The target is a ribbon-helix-helix domain-containing protein from Pseudomonadota.

Target sequence: MCELYVKADPILYESRSRSLRIRGVVTTLRLENQFWDILREIAEVDGMTTNQLITKLYDEVMEYRGEVVNFASFLRVSCTRFLAQRRDNVVDLALVPRSA

Starting binder sequence: MSAAERIEKLFKELITKKLSREEQKELLKEIAEIYAESGEGKQLAIVVAYLSQKDEELVFAFSDALAEAGEKAQFRKSVINQFKNQ

Folding the sequences together gives this model.
């Protein structure tokens, strides 16, 4: 069974919201399921939860720029960059969709 | 015409027309700019999923276009905030 064809499923493009506490404020973040999946993969590589990764990224952007503009868009772009970087090392991605 | 419809039109051209590699990259730049101003996440997810399955070289080009368009959008927002803070 090839998971690449399953990932073309329309449900990948549907949005889901998650609530996060960032700097003491409950923030609702709405992203497409595809990007939630990629964020989970990035977080696993770094040995943290998805929420810990997102909080860390928010803090880094805030520290660097003093503000966060369109954080959902920043996350989507970051996910796309991760995919581009893993494309150069396709072996890791190919190992993920193998049986098991 | 909405941003979603504009992206969908450009994406349809990308997948249905016989385009040179350079023309494909120019369409992806346009999509990235519309996305950066609108935040249409569903259309972005569709484009990314297609490219990652069909043409991995264009994923690189698209990620570069997205980063450039995002920096332009963030720069404009920062300039506006500076004027408001005077």

All structures and binding effects described here are computed predictions, not experimental measurements.

Q: The binder's Tyr35, on helix 2, rests against the target's Ser73 and Arg76 and hydrogen-bonds to both. What does Y35L do?

A: Predicted affinity decreases, and the starting design remains the current lead. No reliable binding pose emerges, plausibly because leucine lacks tyrosine's reach and hydroxyl group.

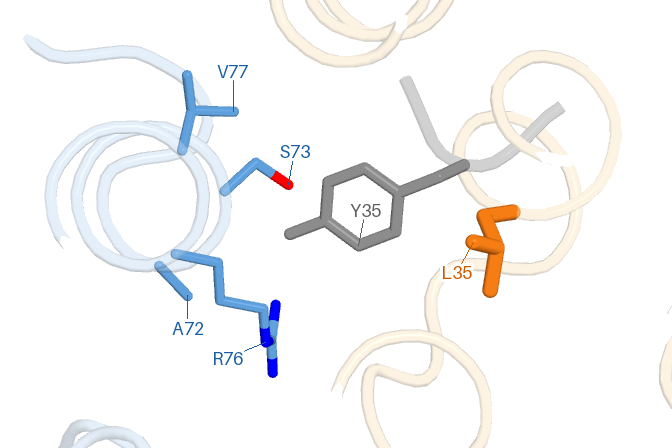
Y35L near target Ser73 and Arg76, with the old side chain gray, the new one orange and target residues blue. These views use one predicted model apiece and draw its polar contacts as dashes; the text goes by what most predictions agree on, which may be fewer bonds.

Q: On helix 3, the binder's Lys42 makes a backbone hydrogen bond to target Glu32. What if K42N is paired with Y35E?

A: This candidate comes out behind in the prediction and cannot be placed confidently on the target. Losing the tyrosine ring may be responsible, though the two effects are not separated.

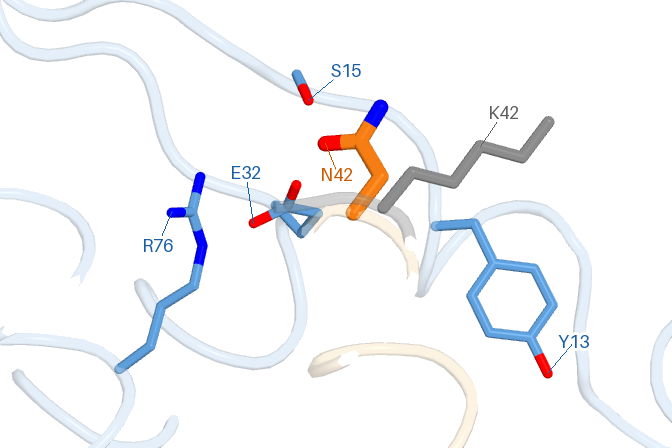
K42N beside target Tyr13 and Glu32.

Q: The binder's Phe60, on helix 4, lies against target Ala84 and Asp88. How does F60K fare?

A: Predicted affinity increases greatly, making this the current lead. The binder shifts, its Ser63 leaves target Arg81, and the lysine only grazes Ala84 and Asp88. These contacts do not explain the gain, although a positive charge may suit the acidic Asp88 better than a hydrophobic ring does.

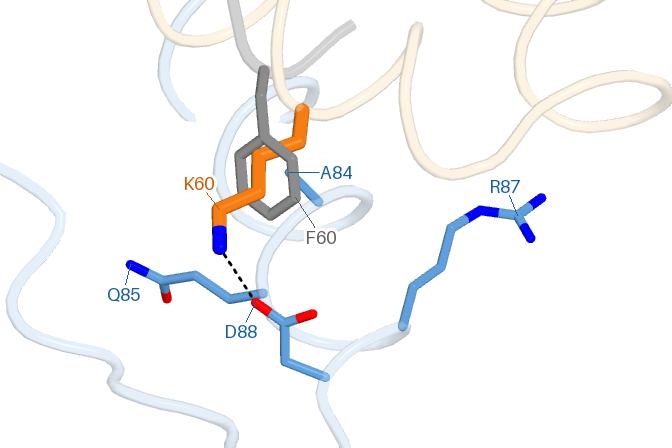
F60K near target Ala84 and Asp88.

Q: The binder's Leu51 has no lasting target contact, and its Lys60 makes only glancing ones. What about L51I with K60Y?

A: The pair is predicted to be very damaging. In a shifted pose, Tyr60 settles on target Ala84, Ile51 stays out of contact, and binder Tyr50 loses target Val6. Together with the phenylalanine result, this suggests that position 60 disfavors aromatic rings, though L51I may contribute.

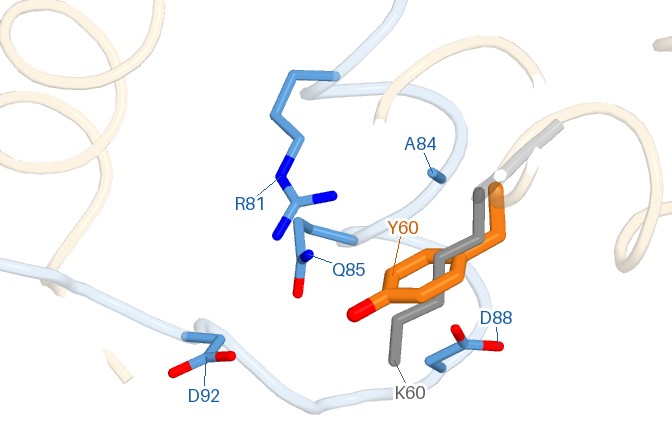
K60Y near target Ala84 and Asp88.

Q: The binder's Ile15, on helix 1, touches target Tyr5, while its Gly70, on helix 4, has no steady partner. What follows from I15L and G70Y?

A: The combination is predicted to be advantageous, and both substitutions join the current lead. Leu15 merely brushes target Cys2, but Tyr70 lies across target Ser73, Phe74 and Val77 and hydrogen-bonds to the backbone of Val69. The ring probably covers surface that glycine leaves bare. As the pose adjusts, binder Asp64 and Glu71 form salt bridges with target Arg81 and Arg65, respectively, and binder Gln74 also bonds to the Val69 backbone.

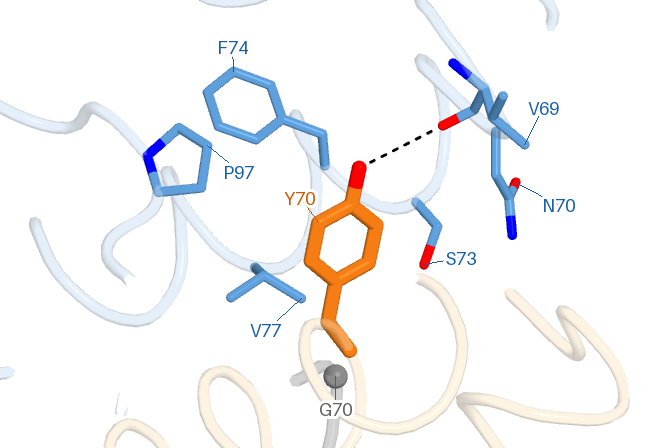
G70Y among target Val69, Ser73, Phe74 and Val77.

Q: The binder's Leu44, on helix 3, nestles against target Phe35 and Arg76. What is the effect of L44E?

A: Predicted affinity decreases sharply, with no dependable pose. Although glutamate could in principle pair with arginine, this spot seems to need a nonpolar side chain against the phenylalanine ring and the arginine's carbon chain.

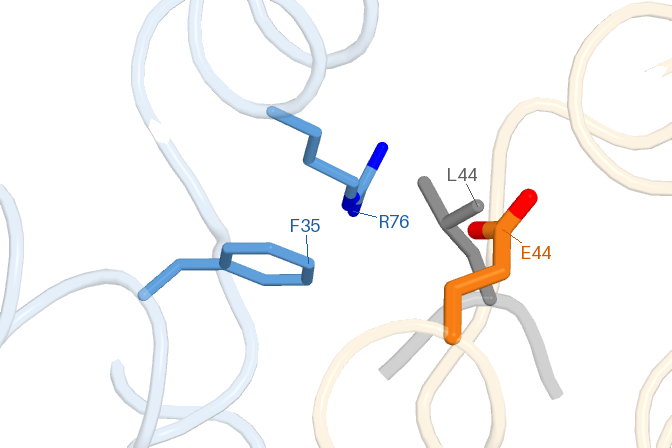
L44E beside target Phe35 and Arg76.

Q: The binder's Val48, on helix 3, meets target Thr80, and its Tyr70 covers the patch around target Phe74. How do V48I and Y70H compare?

A: They come out behind in the prediction. Ile48 additionally reaches target Phe35, while binder Ala45 loses target Glu32. His70 keeps the ring's packing partners but hydrogen-bonds to target Ser73 instead of Val69. Either crowding at 48 or the smaller ring at 70 could be the cause.

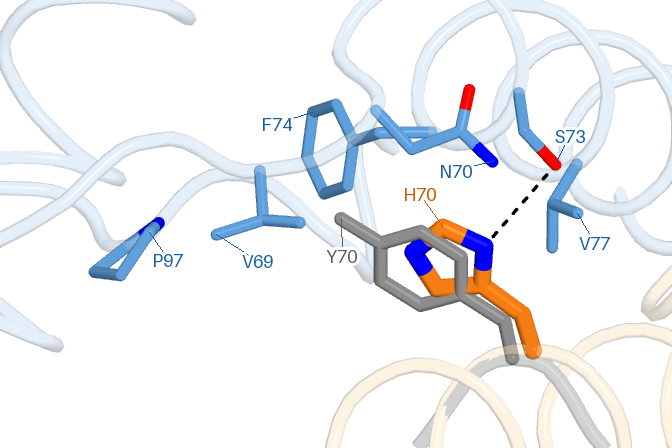
Y70H among target Val69, Ser73, Phe74 and Val77.

Q: Binder Val48 and Ser63 both touch target Thr80, and Ser63 also meets target Arg81. What happens with V48R and S63N?

A: This candidate is predicted to be very harmful to binding, and its placement is uncertain. There may be too little room around Thr80 for larger polar groups, and the added arginine would approach positive charges on the target.

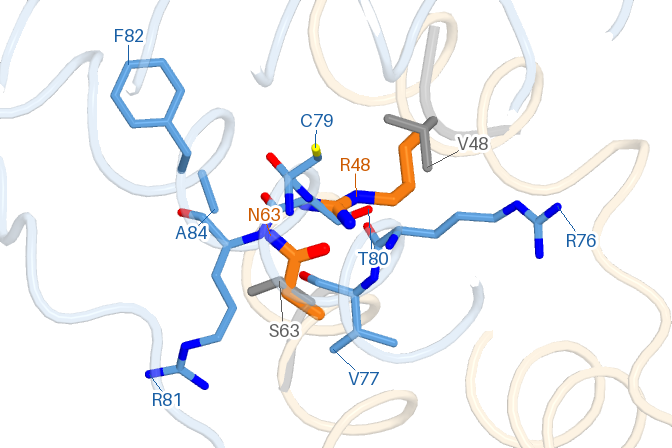
V48R and S63N, laid onto the earlier design's pose, near target Arg76, Thr80 and Arg81.

Q: Binder Lys42 now leans on target Tyr13 besides bonding to Glu32, while binder Tyr70 spans target Ser73, Phe74 and Val77. What do K42G and Y70M bring?

A: Predicted affinity decreases. The pose moves, and Gly42 keeps the backbone bond but loses Tyr13. Met70 contacts only Ser73, and the hydrogen bonds to target Val69 disappear. Thinner packing at either site could account for the result.

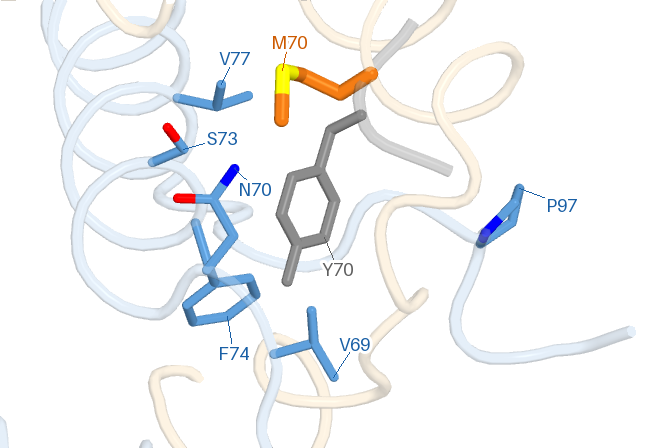
Y70M near target Ser73, Phe74 and Val77.

Q: What about Y70I alone, replacing the binder's ring on that same patch?

A: It is predicted to be damaging. Isoleucine only skims target Ser73 and Val77, and it cannot supply the side-chain hydrogen bond. Hydrophobicity alone appears insufficient here, with tyrosine's length and flat face likely to matter.

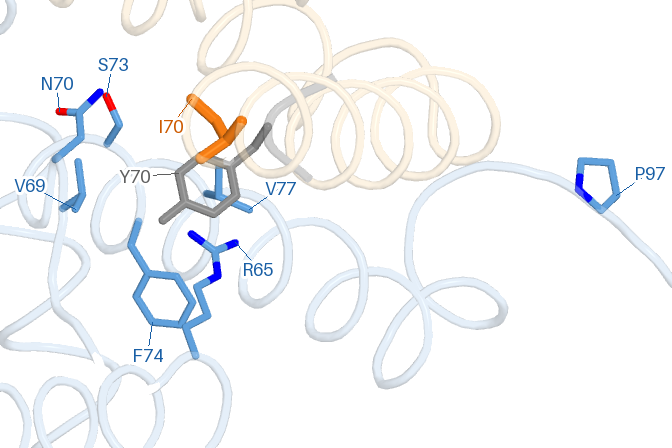
Y70I near target Val69, Ser73 and Val77.

Q: The binder's Lys12, on helix 1, has no persistent target contact, and its Asp64 pairs with target Arg81. Where do K12I and D64G leave things?

A: The substitutions are predicted to be tolerated, and the current lead is unchanged. Neither new residue engages the target, and binder Gln74 loses its bond to target Val69. The salt bridge may be worth little, as is common for ion pairs exposed to water.

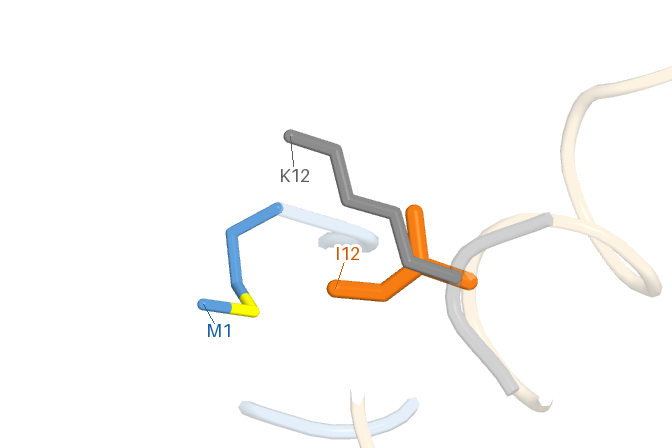
K12I with target Met1.

Q: In the current lead, binder Tyr35 still bonds to target Ser73 and Arg76, and binder Lys42 meets target Tyr13 and Glu32. How do Y35E and K42N behave in this setting?

A: They come out far behind in the prediction. Glu35 scarcely reaches Arg76, despite the opposite charges. Asn42 retains the backbone bond, but both it and binder Ala45 lose Tyr13. Charge seems a poor replacement for the tyrosine's fit, though K42N may share the blame.

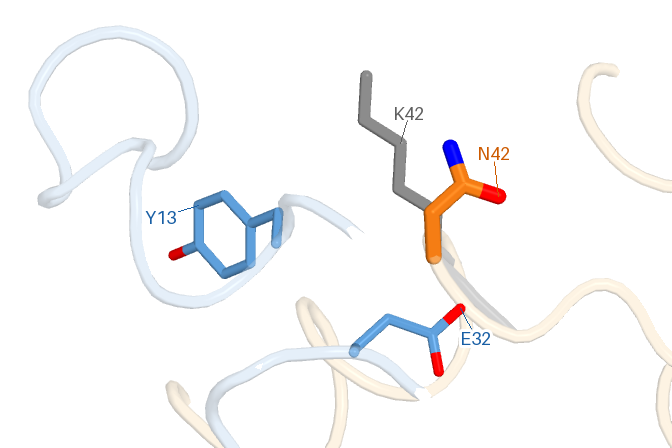
K42N with target Tyr13 and Glu32.

Q: Binder Ile46, on helix 3, contacts target Tyr13, and binder Glu56, on helix 4, lies along target Arg87. What results from I46S and E56D?

A: Predicted affinity decreases steeply, even though Asp56 gains a salt bridge to Arg87 and Ser46 touches target Tyr5 and Tyr13. Elsewhere, binder Val48 loses target Thr80, and binder Asp64 loses target Arg81. The new ion pair probably cannot make up for weaker hydrophobic packing.

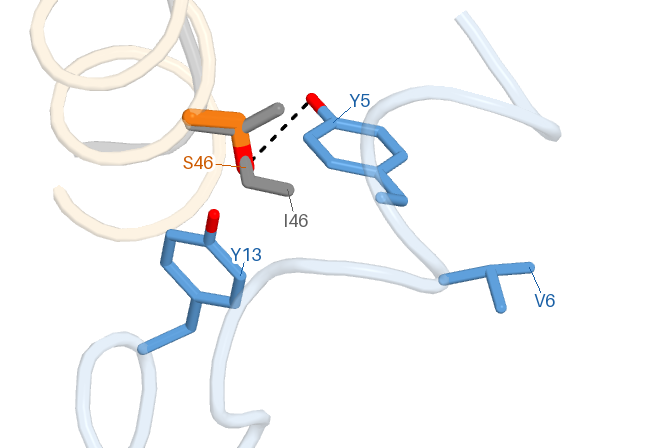
I46S near target Tyr5, Val6 and Tyr13.

Q: The binder's Val59, on helix 4, sits against target Ala84. What does V59F change?

A: It is predicted to be helpful, and this candidate becomes the current lead. Phe59 extends over target Thr80, Leu83 and Ala84, while binder Ser63 gives up Thr80. Broader nonpolar coverage of this target helix is the likely benefit.

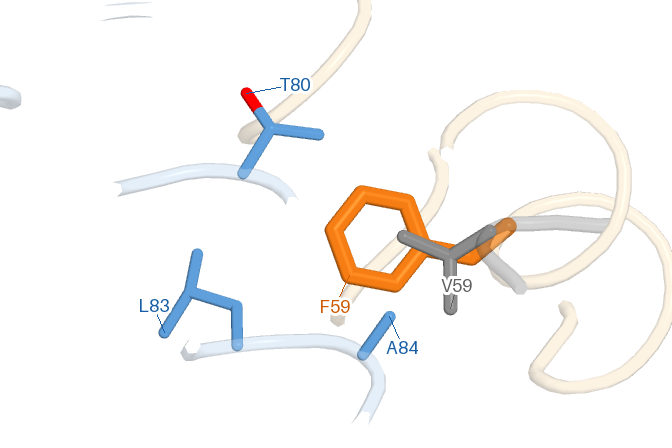
V59F beside target Thr80, Leu83 and Ala84.

Q: The binder's Ala49, on helix 3, touches target Tyr13. How does A49K turn out?

A: It is predicted to be harmless, but offers no clear gain and is not kept. The pose shifts, and lysine contacts target Leu12 as well as Tyr13, suggesting room for a long, flexible side chain.

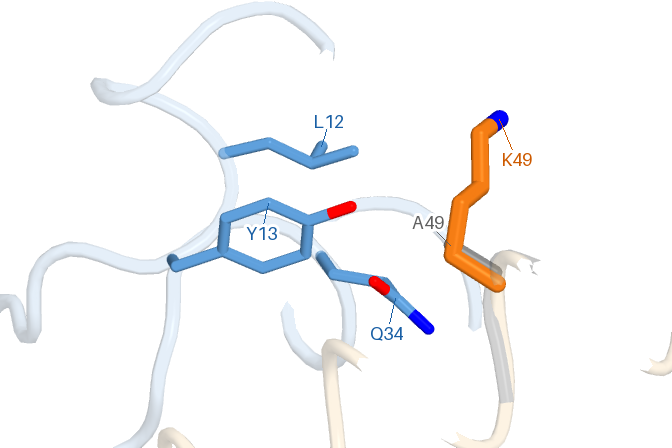
A49K near target Leu12 and Tyr13.

Q: Binder Lys12 now touches target Met1, and binder Glu71 forms a salt bridge with target Arg65. What comes of K12Q and E71N?

A: Predicted affinity is about the same, so the current lead stays. The binder repositions, leaving Gln12 in faint contact with target Tyr5, and Asn71 with target Arg65. This salt bridge also looks dispensable.

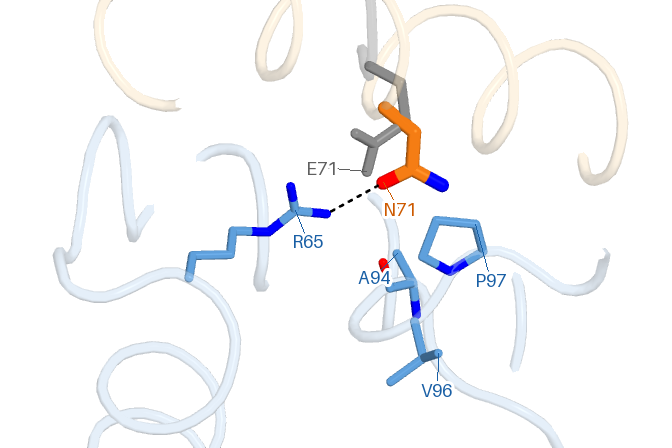
E71N near target Arg65 and Pro97.

Q: The binder's Leu15 has no stable target contact at this point. What does L15I, a return to the starting residue, do?

A: It is predicted to be tolerated, without displacing the current lead. Ile15 regains target Tyr5 to little effect, which suggests that G70Y supplies the earlier joint gain.

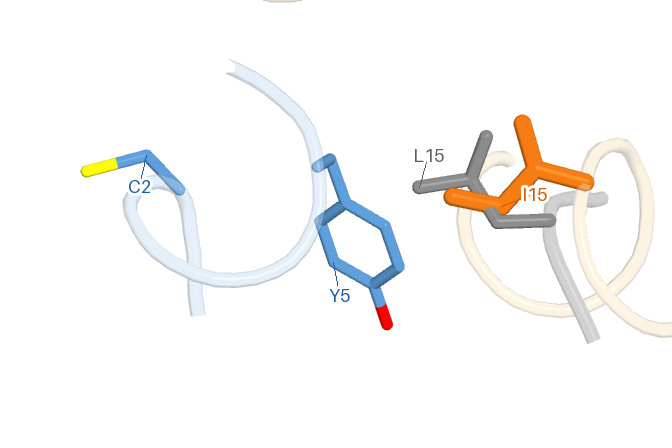
L15I with target Cys2 and Tyr5.

The best design overall carries I15L, V59F, F60K and G70Y. It comes out far ahead of the start in the prediction, with a confidently modelled interface.

Final sequence: MSAAERIEKLFKELLTKKLSREEQKELLKEIAEIYAESGEGKQLAIVVAYLSQKDEELFKAFSDALAEAYEKAQFRKSVINQFKNQ

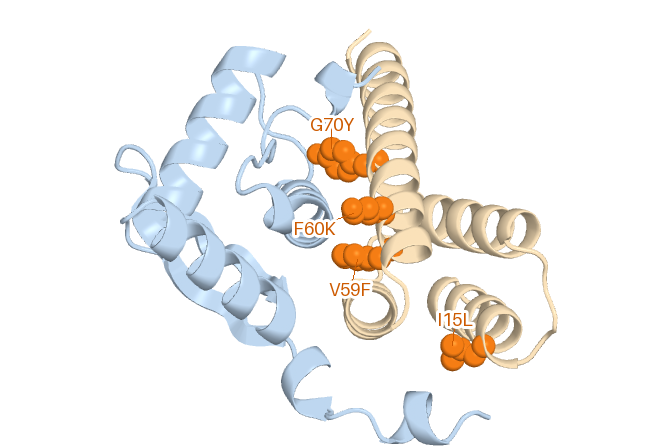
The final complex, with the target pale blue, the binder pale orange and side chains that differ from the start as orange spheres.

The predictions favor a binder that covers the target's helical surface from Ser73 to Ala84 with well-placed rings: Tyr35 for packing and hydrogen bonds, Tyr70 across target Ser73, Phe74 and Val77, and Phe59 over target Thr80, Leu83 and Ala84. On binder helix 3, they favor nonpolar Leu44 against target Phe35. Paired substitutions also support keeping Ile46 and Lys42 against target Tyr13, and a compact Val48 at target Thr80.

Binder position 60 does better with lysine than with a ring, while positions 12, 15 and 49 and the salt bridges from 64 and 71 appear forgiving. The changes to avoid, in these predictions, are a negative charge at 44, larger polar groups together at 48 and 63, and smaller side chains in place of the tyrosines at 35 and 70.